User: A glutamate on a helix of the toxin RelE faces my nanobody's CDR3 loop.

Target: MDYKIKFLKNVTEKDLPSLPIKIESRVNKAIQERLTVDPVNLGEPLYHSFKGFRRLRVGDYRIMYCADTTKHEVTIVTIGHRDTIYEKALKVLKNHVFQ

Starting nanobody: QVQLVESGGGLVQAGGSLRLSCAASGLTFSDFSVAWFRRAPGKEREFVAAILSSGGSTYYADSVKGRFTISRDHAKNTVSLQMNSLRPEDTAVYYCAAGNVFDSALAADDSDYRYWGQGTRVTVSA

How do they meet?

Advisor: Numbering each chain sequentially, that is RelE's Glu24, which hydrogen-bonds to the binder's Asn100 and Tyr115 and forms a salt bridge with its Arg114. Every structure and outcome here is computed, not measured.

User: Does S53M hurt binding?

Advisor: No, it is predicted to help. In CDR2, Ser53 only grazes RelE's Gln32, whereas the longer methionine lies against both Asn28 and Gln32, probably burying more surface. This becomes the working design.

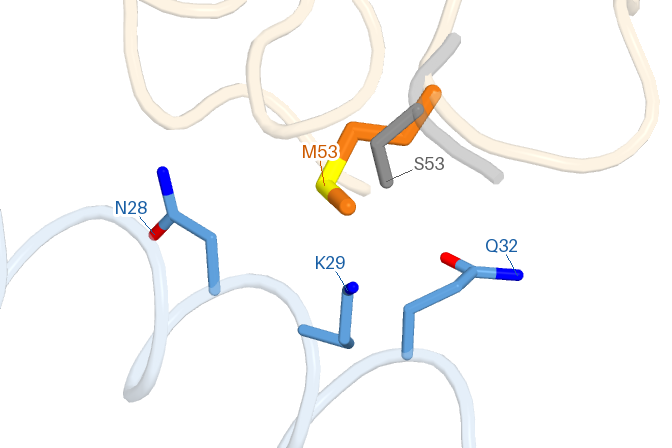
S53M beside RelE's Asn28, Lys29 and Gln32, with the old side chain gray, the new orange and target residues blue. In every panel, a dashed line is a polar contact in that particular model; a bond that most other predictions lack is treated as absent in the text.

User: Does D31E+F32W leave affinity intact?

Advisor: No, predicted affinity drops sharply. In CDR1, Asp31 contacts RelE's Ser25 and Asn28, while Phe32 rests on the target's Ile21, Glu24 and Ser25. The variant has no reliable placement. Both side chains grow, so either might crowd the helix.

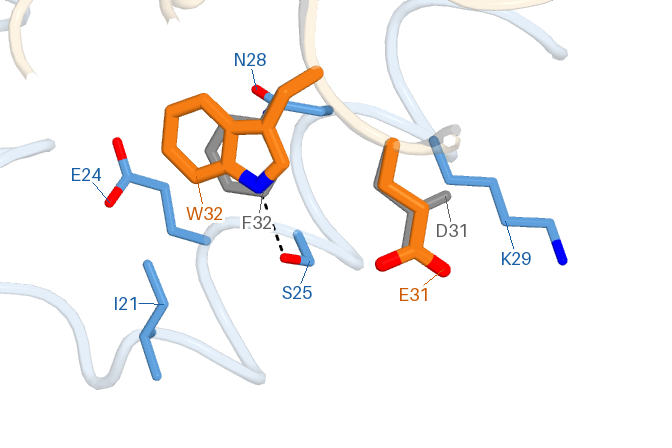
D31E+F32W near RelE's Ile21, Glu24 and Ser25.

User: Can D31T out-bind the working design?

Advisor: No, it is expected to fall short. Threonine keeps aspartate's contacts with RelE's Ser25 and Asn28 and adds a hydrogen bond to Ser25, so the contacts don't explain the loss.

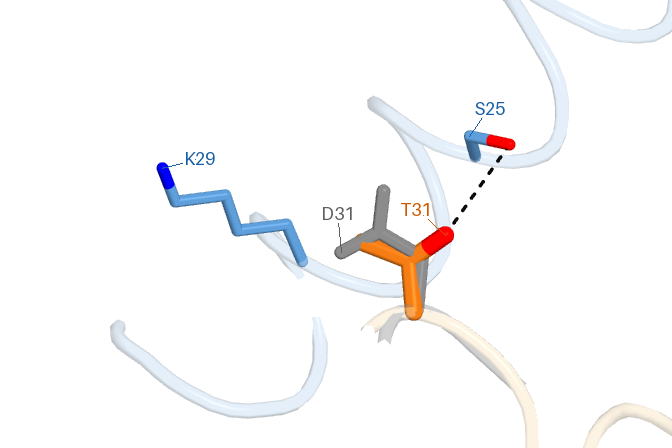
D31T beside RelE's Ser25 and Lys29.

User: Would you expect D31W+N100W to loosen the hold?

Advisor: Yes, the modelled hold loosens greatly, and the pose becomes uncertain. The binder's Asn100 touches RelE's Leu16 and hydrogen-bonds to Glu24 and Asn28. Tryptophan may be too bulky for that role, though replacing Asp31 could also contribute.

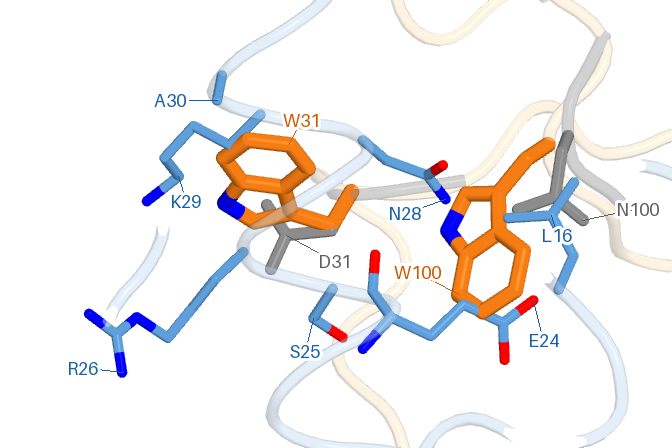
D31W+N100W overlaid on the earlier pose, near RelE's Leu16, Glu24, Ser25 and Asn28.

User: Is F32R likely to reinforce the interaction?

Advisor: No, it is predicted to undermine it severely, leaving no dependable pose. The binder's Phe32 offers RelE's Ile21 and its neighbours a flat, nonpolar ring, which flexible, charged arginine probably replaces poorly.

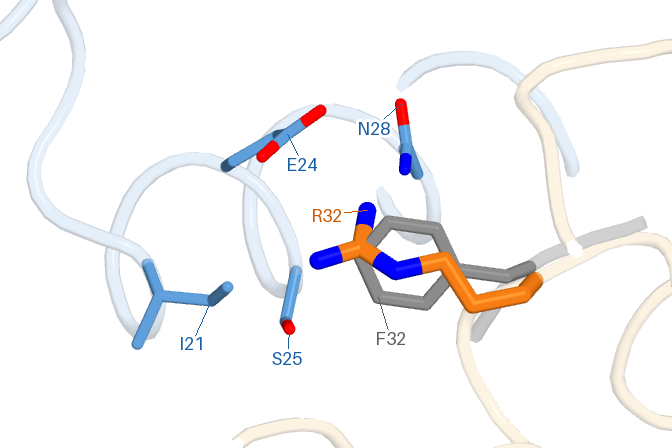
F32R near RelE's Ile21, Glu24 and Ser25.

User: Does N100R+Y115K hurt binding?

Advisor: Yes, predicted binding suffers badly. Both original CDR3 residues hydrogen-bond to RelE's Glu24. Positive charges might seem suited to that acid, but no convincing complex emerges, suggesting that fit matters alongside charge.

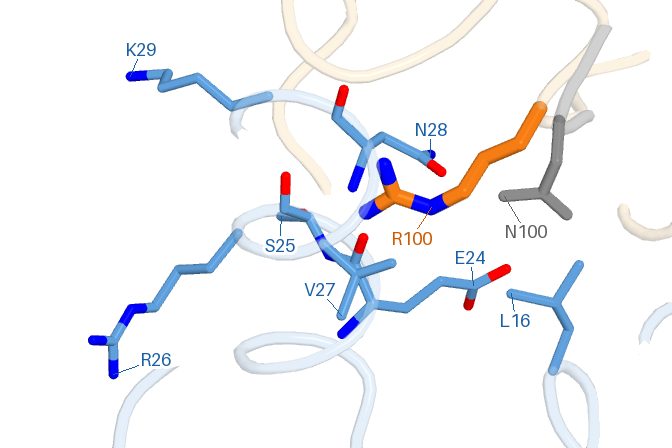
N100R overlaid on the earlier pose, near RelE's Leu16, Glu24 and Asn28.

User: Does affinity survive R114F?

Advisor: No, computed affinity falls steeply, and the placement is unclear. The binder's Arg114 leans on RelE's Pro17 and pairs with Glu24. Phenylalanine cannot form that salt bridge, which likely explains the drop.

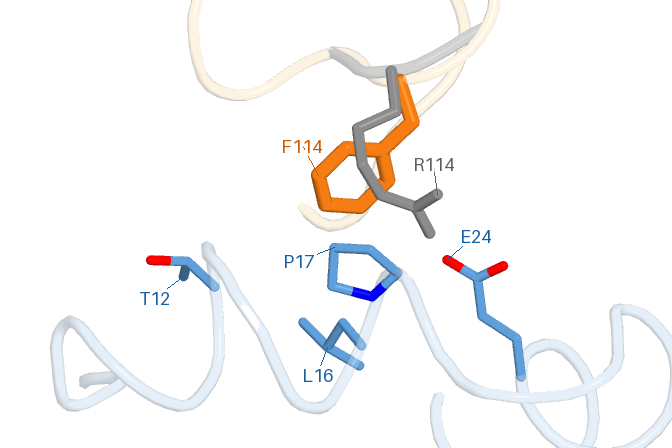
R114F overlaid on the earlier pose, near RelE's Pro17 and Glu24.

User: Can F32H+M53S out-bind the working design?

Advisor: No, it falls far short in the predictions, with no settled pose. It undoes the helpful methionine and offers RelE's Ile21 a smaller, more polar ring. Both swaps plausibly cost packing.

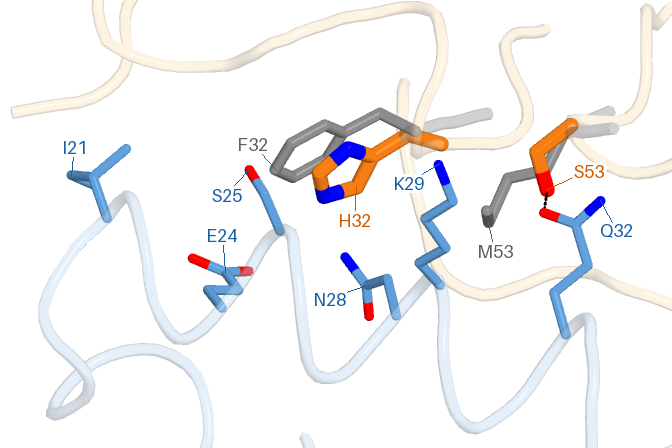
F32H+M53S near RelE's Ile21, Glu24, Asn28 and Gln32.

User: Would D31S+Y115M loosen the hold?

Advisor: Yes, a large loosening is expected, and no trustworthy pose remains. The binder's Tyr115 lies against RelE's Ile21 and hydrogen-bonds to Glu24. Methionine lacks the necessary hydroxyl, but its effect cannot be separated from losing the binder's Asp31.

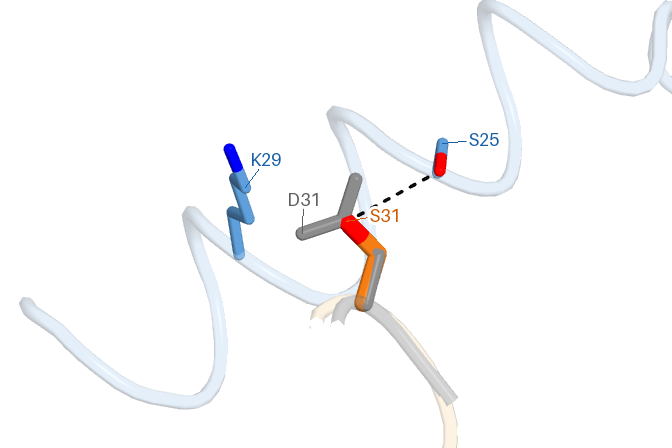
D31S beside RelE's Ser25 and Lys29.

User: Is the interaction likely to be reinforced by D112L+Y115R?

Advisor: Yes, reinforcement is predicted. In CDR3, Arg115 trades tyrosine's packing and hydrogen bond for a salt bridge with RelE's Glu24. Leu112 brushes the target's Thr12, where aspartate had no lasting contact, and the binder's Leu27 now meets RelE's Ile21. The charge pairing may drive the gain, though this round doesn't isolate it. Both swaps join the working design.

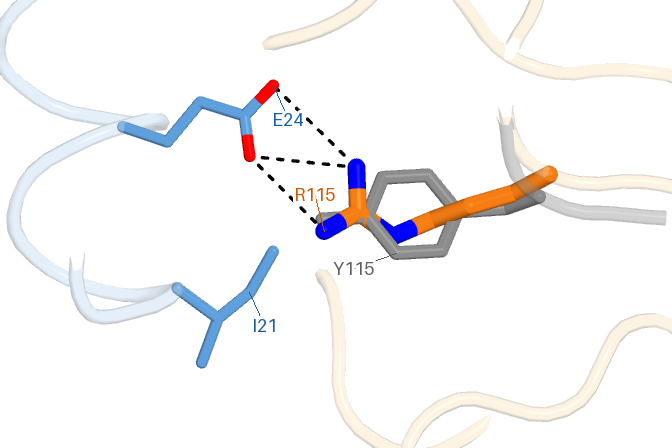
Y115R beside RelE's Ile21 and Glu24.

User: Does D31T+F32Y hurt binding?

Advisor: Yes, modelled binding weakens. The binder's Asp31 now has a salt bridge to RelE's Lys29, which threonine forfeits. Tyr32 gains a hydrogen bond to the target's Glu24 but leaves Ile21. D31T was already unfavorable alone, so tyrosine's share is unclear.

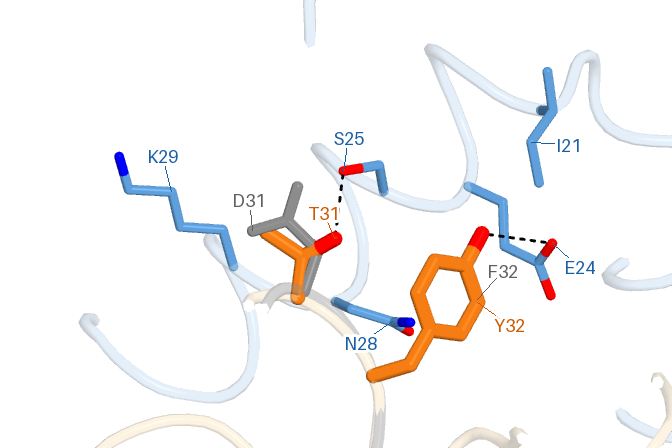
D31T+F32Y near RelE's Ile21, Glu24, Ser25 and Lys29.

User: Does D31E+L106I leave affinity intact?

Advisor: No, predicted affinity drops. Glu31 hydrogen-bonds to RelE's Ser25 but loses the bridge to Lys29 despite keeping the charge, suggesting that length matters. CDR3 position 106 just skims the target's Ile5 either way.

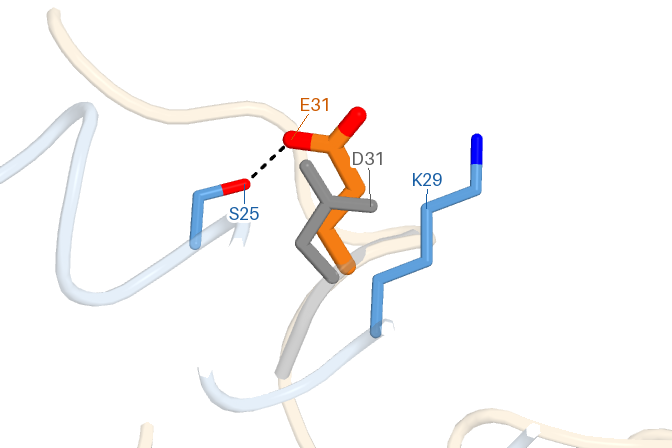
D31E beside RelE's Ser25 and Lys29.

User: Can L27V+R114W out-bind the working design?

Advisor: No, it is computed to fall far short, without a credible pose. Tryptophan, like phenylalanine, cannot replace Arg114's salt bridge to RelE's Glu24. Shortening Leu27 in CDR1 may also cost contact with the target's Ile21.

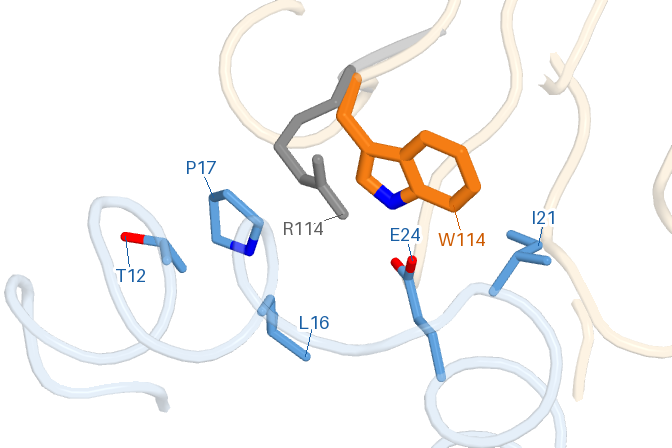
R114W overlaid on the earlier pose, near RelE's Leu16, Pro17 and Glu24.

User: Would you expect A105S+L106T to loosen the hold?

Advisor: No, the predicted hold tightens. In CDR3, Ser105 lightly touches RelE's Lys4, where alanine had no stable contact, while Thr106 gives up leucine's faint touch on the target's Ile5. These marginal contacts don't explain the gain. Both swaps are kept.

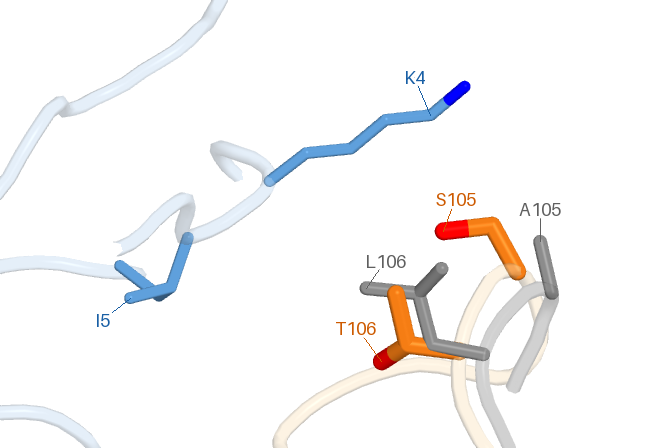
A105S+L106T near RelE's Lys4 and Ile5.

User: Is F32R+R115L likely to reinforce the interaction?

Advisor: No, it is predicted to be badly undermined. Arg32 gains hydrogen bonds and a salt bridge to RelE's Glu24, but position 115 loses its own bridge. Binder positions 27 and 32 also stop packing against the target's Ile21. New polar contacts apparently cannot compensate.

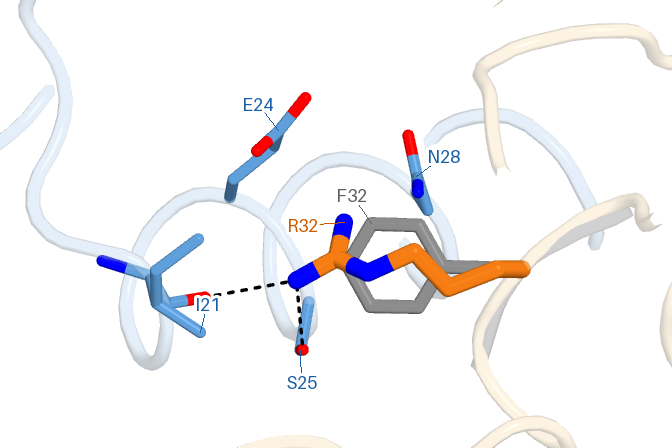
F32R near RelE's Ile21, Glu24 and Ser25.

User: Does F102R+R114F hurt binding?

Advisor: Yes, predicted binding is far weaker and the pose unresolved. Phe102 in CDR3 nestles among RelE's Ile5, Phe7, Asn28, Ile31 and Gln32, a largely nonpolar patch that probably disfavors a charge. However, R114F alone was already very damaging.

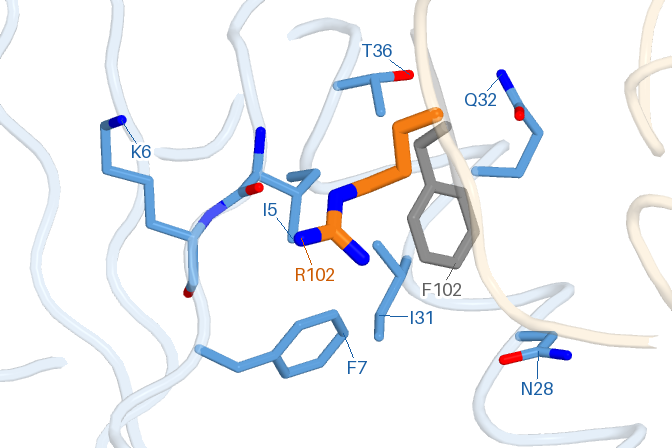
F102R overlaid on the earlier pose, near RelE's Ile5, Phe7 and Ile31.

User: Which design ranks best overall?

Advisor: The one carrying S53M+A105S+L106T+D112L+Y115R, which is predicted to bind far better than the start, with a confidently modelled interface.

Final nanobody: QVQLVESGGGLVQAGGSLRLSCAASGLTFSDFSVAWFRRAPGKEREFVAAILMSGGSTYYADSVKGRFTISRDHAKNTVSLQMNSLRPEDTAVYYCAAGNVFDSSTAADDSLYRRWGQGTRVTVSA

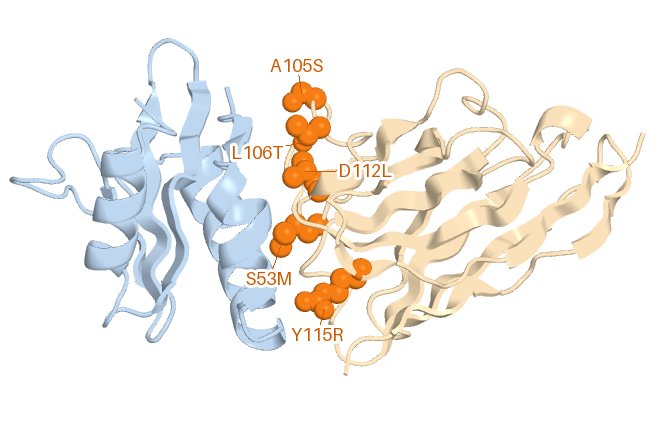
The final complex, with RelE pale blue, the nanobody pale orange and side chains differing from the start as orange spheres.

User: What does RelE want from a binder?

Advisor: The predictions favor surrounding its Glu24 with arginines at binder positions 114 and 115 and a compact hydrogen-bonding residue, Asn100.

They also favor nonpolar packing nearby: the binder's Phe32 and Leu27 against RelE's Ile21, the binder's Met53 along RelE's Asn28, Lys29 and Gln32, and the binder's Phe102 against RelE's Ile5, Phe7 and Ile31. Binder position 31 does best with short, acidic aspartate, and Ser105 with Thr106 helps for unclear reasons. Support for binder positions 27, 100, 102 and 115 comes only from contacts and combined swaps.

The predictions argue against aromatics at binder position 114, bulky residues at 100, and giving up Phe32's nonpolar ring for extra polar contacts.